# Designing a minibinder against a BRCT domain-containing protein

The binder covers a surface that runs from polar and charged strands, along an exposed loop, to a hydrophobic patch beside the C-terminal helix. The target is a BRCT domain-containing protein, and the binder has 84 residues.

Target sequence: MEHQNLTHLVYITSHKQIGVYSISNLNIDDLYFKGYCIQKNRVITLRADRIIKQFDDLALAENYAKNIPQDVFYLFDSLLNQQRKEKITPIYKIGLCFTGFKQARKNELIQLAVDNDLKVVQNVTGAVDFLIFDKESKTVGPAKLAKAEKLGIKIINDEEFLYMLETGVVPD

Starting binder: VSSSSSESSEYFREFKIRIEAFKEEFGEEFAKEKFGEDYGSFSEEDEDDIEEIMDKMYKAVKNMGFEGYMKLMKAIKKVRKKAQ

Here is the predicted structure of the unmutated complex.
Amino acid sequence: MEHQNLTHLVYITSHKQIGVYSISNLNIDDLYFKGYCIQKNRVITLRADRIIKQFDDLALAENYAKNIPQDVFYLFDSLLNQQRKEKITPIYKIGLCFTGFKQARKNELIQLAVDNDLKVVQNVTGAVDFLIFDKESKTVGPAKLAKAEKLGIKIINDEEFLYMLETGVVPD
Amino acid sequence: VSSSSSESSEYFREFKIRIEAFKEEFGEEFAKEKFGEDYGSFSEEDEDDIEEIMDKMYKAVKNMGFEGYMKLMKAIKKVRKKAQ
């Protein structure tokens, strides 16, 4: 029989549920690490900065988890809130910025973008993947063009944008 | 504490939609490669497993290019509609 060394972790999940995980041969080798959990009878994934306390005795761990000191809870609650802010939108979206359009046309393109799960950004920032200008207009200013080039933002016109939506092909 | 259970359920529902869509669009073998052999067997209680996979999904989506992004978003929309 392999040597089994159980450690009982009082642990808080990303959704603020506190419990005890009994882990055999605990080895924290990364921020997210894996361990065999007795209660779940399988390998689970844990995050090292969510371990509240370690115990050698299961009953002590369970009692601690049931009676978490309020100041300990608030510390981890604050930690999780900060982590959640960093992942408030865990879903990446391609960002667009429209420039040089009359308002009616701009509104149509914005709605089309939203309907296709694309993010519309008001200004040329690092969140923009495509700067879209009106094909019929020459009004895209040098400052916006320069900023887009500096940030590595692809510059296309509205006809190219519509083609890209239809085909998935990004113009050169 | 009490409001987190509603948020947790919503997050788990989004996870299920996205792994199903990814599997449908890119195939079971590719999904296993990206998310691990057991990616589809998790329940709502497996919060940190789900979080790791969602983080891998975020990175995969960010790096897949426009065509891949649009294909995945269309698949997500299709799966979400079926779930209603």

All structures and binding outcomes here are computed, not measured. Changes are always to the binder, and each step is compared with the baseline, the best design so far.

## 1. Positions 67 and 77

E67->K with K77->R is favored by the calculation and becomes the baseline. In helix 4, position 67 still rests on target G168, while R77 keeps the salt bridge to target D117 but loses a hydrogen bond to the D115 backbone. These contacts do not explain the gain.

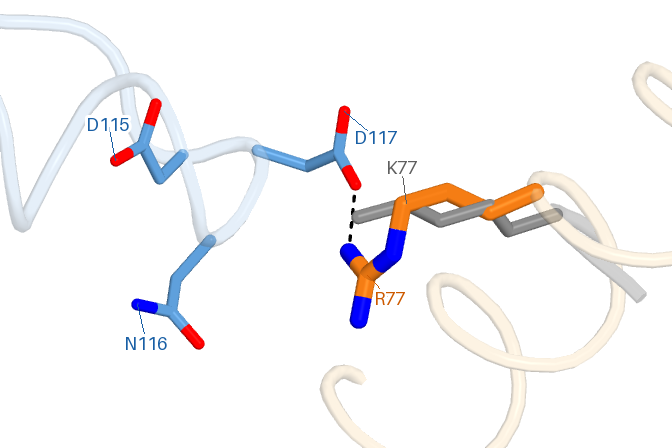
K77->R near target D115, N116 and D117, with the old side chain gray, the new one orange and the target blue. In every panel, a dashed line is a polar contact in that particular model; the description keeps to bonds found in a majority of the models.

## 2. Positions 51 and 58

With E51->H and Y58->N, predicted affinity is higher, and both are kept. In helix 3, position 51 trades salt bridges to target R50 and K87 for packing on I88 and T89 and hydrogen bonds to T89. Y58 only packed against the target loop, whereas N58 hydrogen-bonds to its backbone at P90 and Y92. Either change may help by satisfying the loop's exposed polar groups.

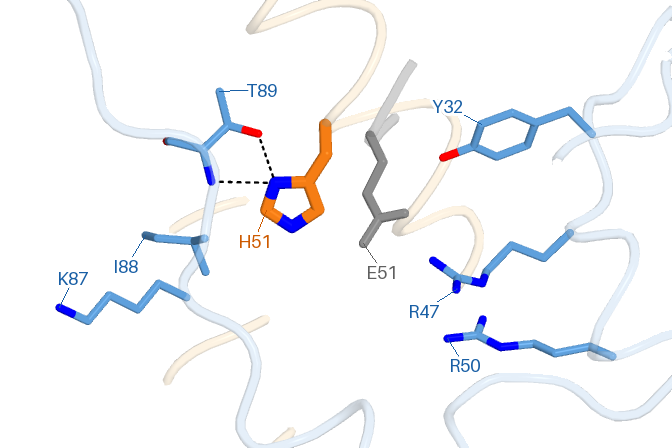
E51->H with target R50, K87, I88 and T89.

## 3. Positions 66 and 77

F66->M with R77->V comes out behind in the prediction. In helix 4, methionine retains target I94, F130 and V170 but loses the ring's contacts with M164, L165 and G168. Valine touches target N116 and cannot pair with D117. Both thinner packing and the missing salt bridge could contribute.

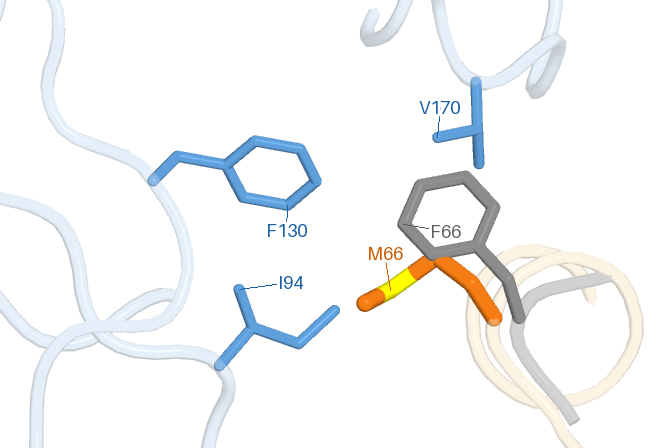
F66->M with target I94, F130 and V170, the old binder superimposed on the new pose.

## 4. Positions 18 and 58

After R18->K and N58->Y, predicted binding is greatly reduced. R18, in helix 1, lay against target I91, while the lysine finds no lasting partner. Tyrosine touches target P90 but gives up the asparagine's hydrogen bonds to the loop backbone, a plausible cost.

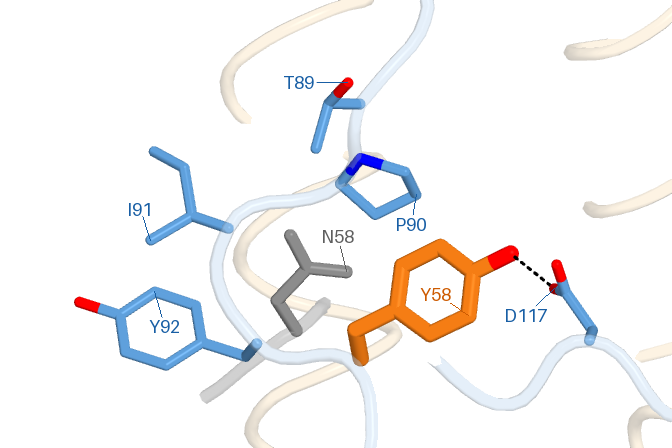
N58->Y beside target T89, P90, I91 and Y92.

## 5. Positions 41 and 58

S41->A with N58->Y is strongly disfavored by the calculation. S41, in a binder loop, only grazed target R42, so alanine has little to lose. Y58 packs on target Y92 without the backbone hydrogen bonds, and binder H51 loosens its hold on target T89. Position 58 is the likelier cause.

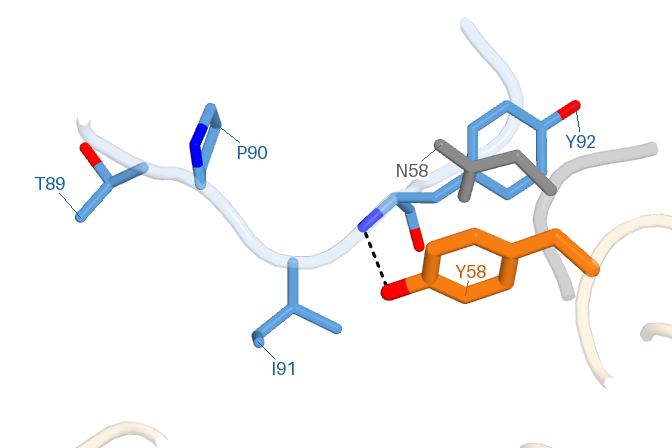
N58->Y against the target loop from T89 to Y92.

## 6. Positions 38 and 69

For D38->K with Y69->E, predicted affinity is much lower. The model cannot place this binder reliably, so its new contacts are unknown. Binder loop residue D38 touched target R42, which might repel a lysine. Y69, in helix 4, lay against target Y92, K93, I94 and L118, largely nonpolar surroundings that probably suit a carboxylate poorly.

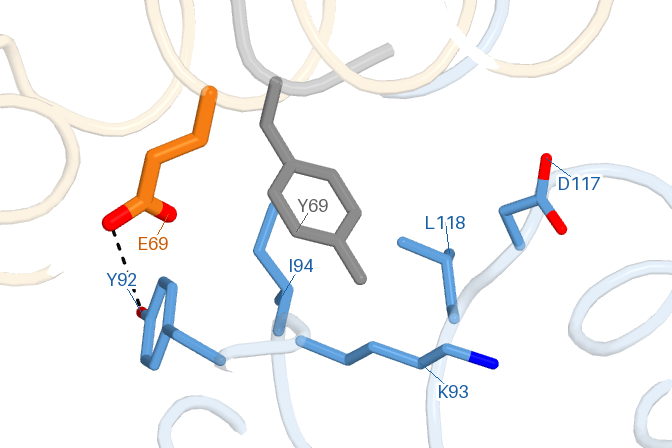
Y69->E with target Y92, K93, I94, D117 and L118.

## 7. Positions 46 and 58

D46->N with N58->H comes out far behind in the prediction. Neutralizing binder loop residue D46 removes salt bridges to target K40 and R42. H58 packs on target I91 and Y92 but, although polar, does not reproduce the backbone hydrogen bonds. Either loss could matter.

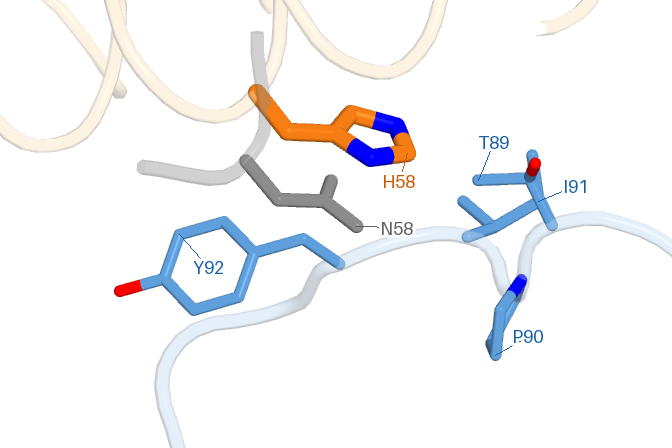
N58->H beside target T89, P90, I91 and Y92.

## 8. Positions 18 and 77

With R18->K and R77->Q, predicted binding is sharply reduced. K18 still touches target I91, and Q77 replaces the salt bridge to target D117 with a hydrogen bond. Binder Y11 and E14 also lose contacts with the target loop. The local differences look modest for so large a drop, and neither change is isolated.

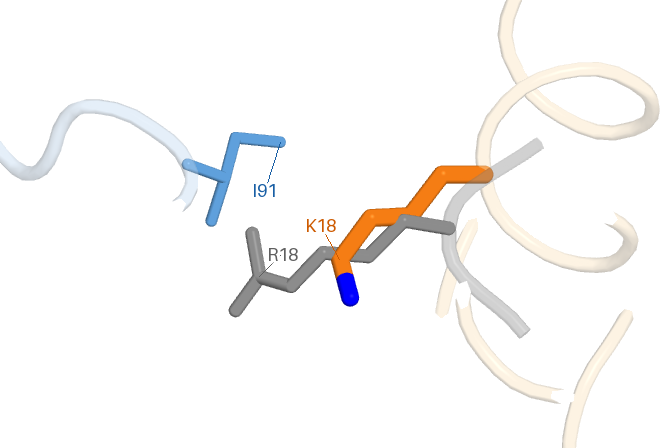
R18->K next to target I91.

## 9. Positions 48 and 62

D48->E and K62->Y leave predicted binding essentially unchanged, so the baseline stays. In helix 3, the longer glutamate loses the salt bridge to target R50 but adds packing on Y32 and T45. Tyrosine lies against target Y92, as lysine did. Both positions appear to allow some variation.

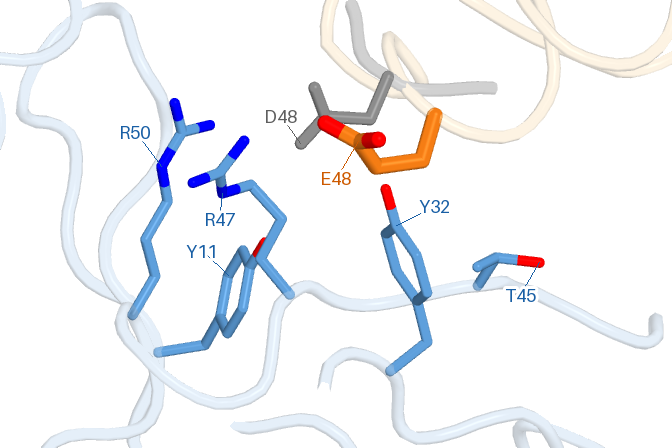
D48->E among target Y11, Y32, T45, R47 and R50.

## 10. Positions 58 and 62

The calculation strongly disfavors N58->Y with K62->R. Arginine stays on target Y92 and adds a salt bridge to D129. Y58 again lacks the backbone hydrogen bonds, and binder H51 loses contacts with target I88 and T89. The extra charge pair apparently cannot make up for a weaker grip on the loop.

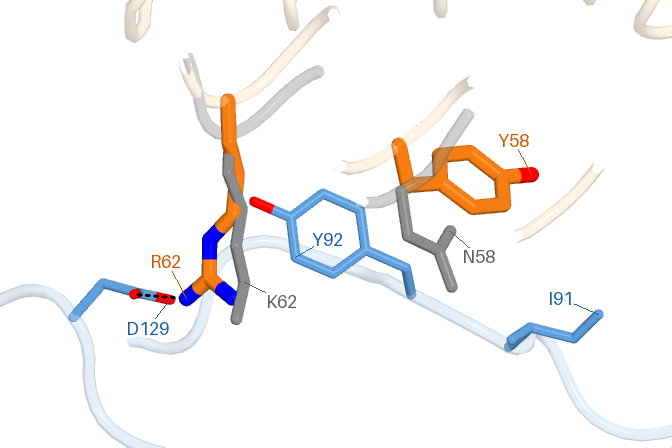
N58->Y and K62->R with target I91, Y92 and D129, the old binder superimposed on the new pose.

## 11. Positions 51 and 52

H51->F with E52->L comes out about level in the prediction and is not kept. F51 still packs on target I88 and T89, and hydrogen-bonds to T89 through its own backbone. Neighboring L52 loses the salt bridge to target K34 and just brushes T45. A ring at 51 may suffice without histidine's nitrogens.

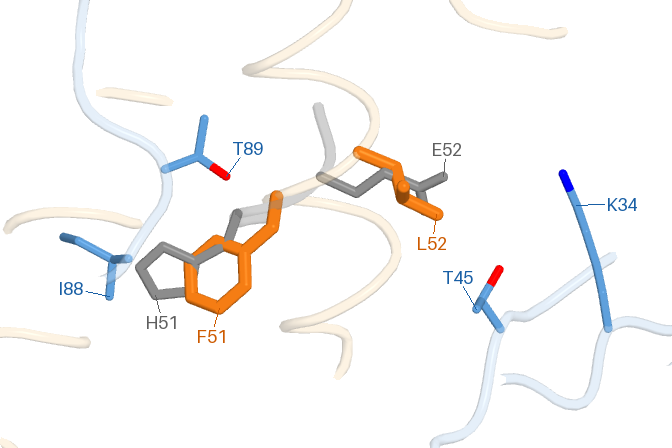
H51->F and E52->L with target K34, T45, I88 and T89.

## 12. Positions 11 and 61

With Y11->L and V61->L, predicted binding is improved, and both enter the baseline. L11, in helix 1, stays on target I88 but gives up a hydrogen bond to the T89 backbone. The larger side chain at 61, in helix 3, reaches target I91 as well as Y92, and binder E7 gains a salt bridge to target K87. A closer fit along the loop may explain the gain, though neither change is tested alone.

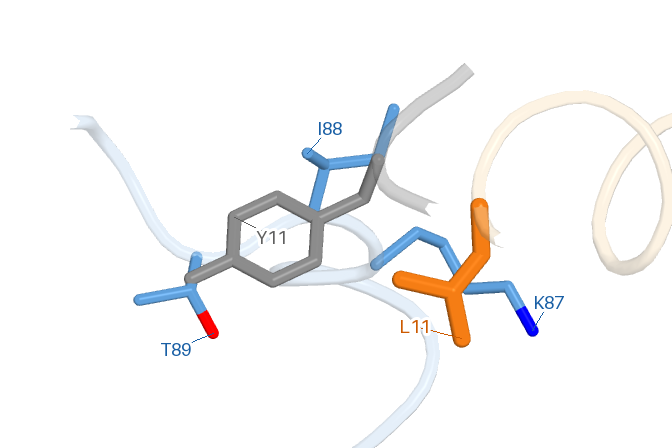
Y11->L near target K87, I88 and T89.

## 13. Positions 8 and 49

Predicted affinity is about the same after S8->D and D49->S, and neither is kept. Position 8, in helix 1, goes from grazing target H15 to having no stable partner. S49, in helix 3, loses the salt bridge to target R42 but preserves hydrogen bonds to the T45 side chain and backbone, which may matter more than charge.

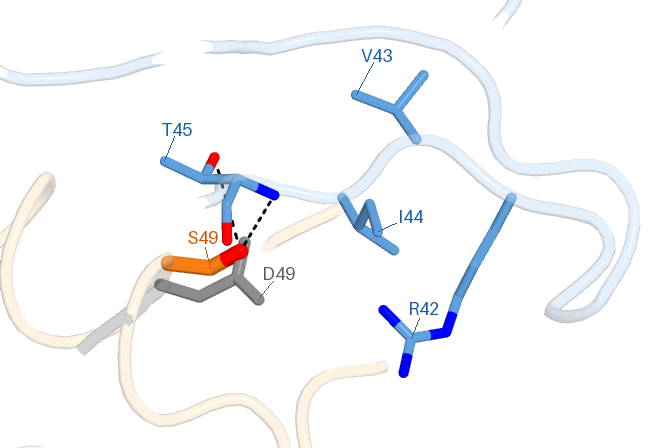
D49->S along target R42, V43, I44 and T45.

## 14. Positions 52 and 58

E52->S with N58->H falls far behind in the prediction. The short serine hardly reaches target Y32 and T45 and cannot pair with K34. H58 retains only its packing on target Y92. Since E52 was replaceable in step 11, the lost backbone hydrogen bonds at 58 are the stronger suspect.

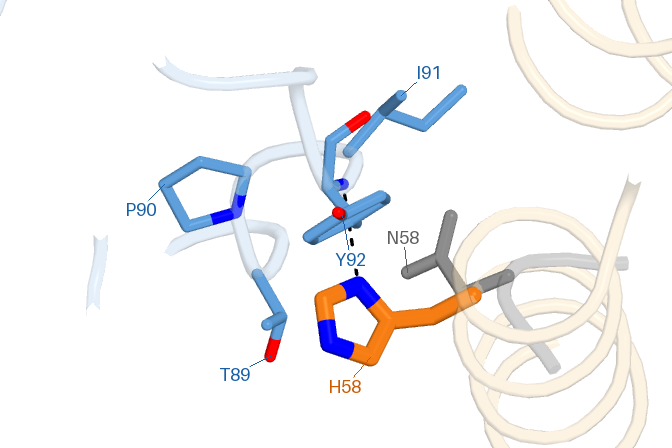
N58->H against the target loop from T89 to Y92.

## 15. Positions 52 and 69

After E52->L and Y69->A, predicted affinity is far lower. L52 still packs on target Y32 and T45, without glutamate's polar contacts. Alanine keeps only target I94, losing Y92, K93, L118 and the hydrogen bonds to the I94 and D117 backbone. E52->L was tolerated in step 11, on an earlier baseline, so removing the tyrosine probably dominates.

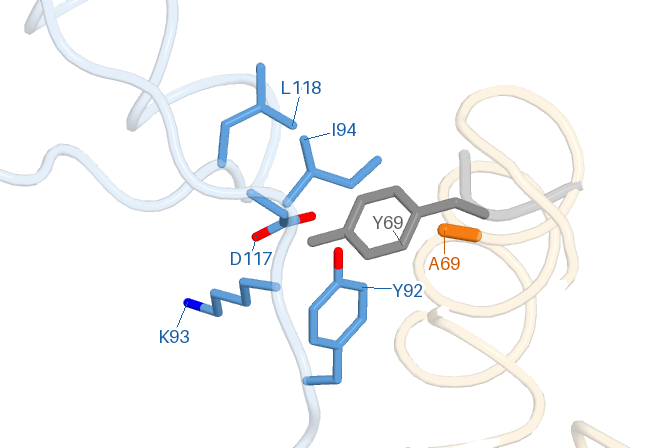
Y69->A with target Y92, K93, I94, D117 and L118.

## 16. Positions 49 and 73

D49->K with M73->L is heavily disfavored by the calculation. K49 loses the salt bridge to target R42 and the hydrogen bonds to T45, and brings positive charge near K34. L73, in helix 4, keeps target I91 and D117 but loses K93. Serine was tolerated at 49, which suggests that lost hydrogen bonds or repulsion matter here, though L73 may contribute.

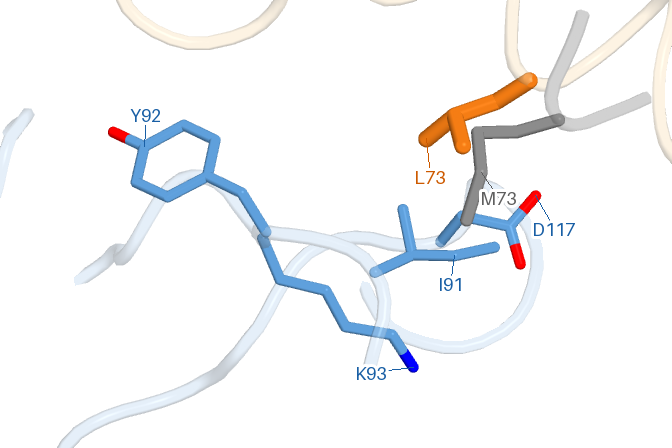
M73->L among target I91, Y92, K93 and D117.

## 17. Positions 7 and 67

E7->T and K67->N leave predicted binding about unchanged and are not kept. T7, in helix 1, loses the salt bridge to target K87, while N67 rests on target G168 as lysine did. Neither charge seems essential.

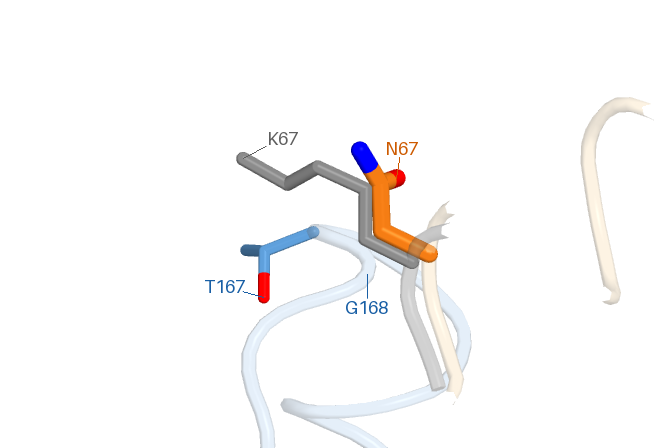
K67->N beside target T167 and G168.

## The resulting design

The best design is the baseline from step 12, carrying Y11->L, E51->H, Y58->N, V61->L, E67->K and K77->R. Its predicted affinity is much higher than that of the starting binder, and its interface is modelled with confidence.

Final binder: VSSSSSESSELFREFKIRIEAFKEEFGEEFAKEKFGEDYGSFSEEDEDDIHEIMDKMNKALKNMGFKGYMKLMKAIRKVRKKAQ

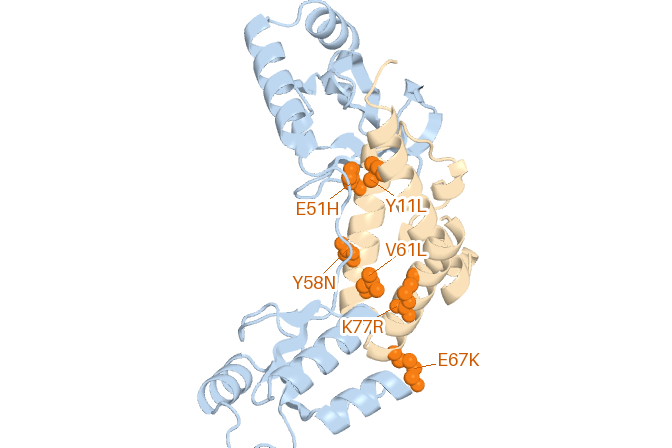
The final complex, with the target pale blue, the binder pale orange and side chains that differ from the start as orange spheres.

## What this target wants

Because changes come in pairs, preferences at single positions are inferences. The predictions most consistently favor asparagine at binder position 58, hydrogen-bonded to the backbone of target P90 and Y92. Every later variant with tyrosine or histidine there falls far behind. Along the same target loop, they favor designs with leucines at binder positions 11 and 61, a ring at 51 and arginine at 18.

At the hydrophobic patch around target I94, the predictions favor the binder's aromatic F66 and Y69, with M73 nearby and R77 paired with target D117. On the strands, they favor an acidic binder residue at 46 facing target R42, and a small hydrogen-bonding residue at 49 facing target T45.

Binder positions 7, 8, 48, 52, 62 and 67 appear more tolerant. The calculation disfavors designs that shrink or charge position 69, take the positive charge off 77, or put lysine at 49 near target K34.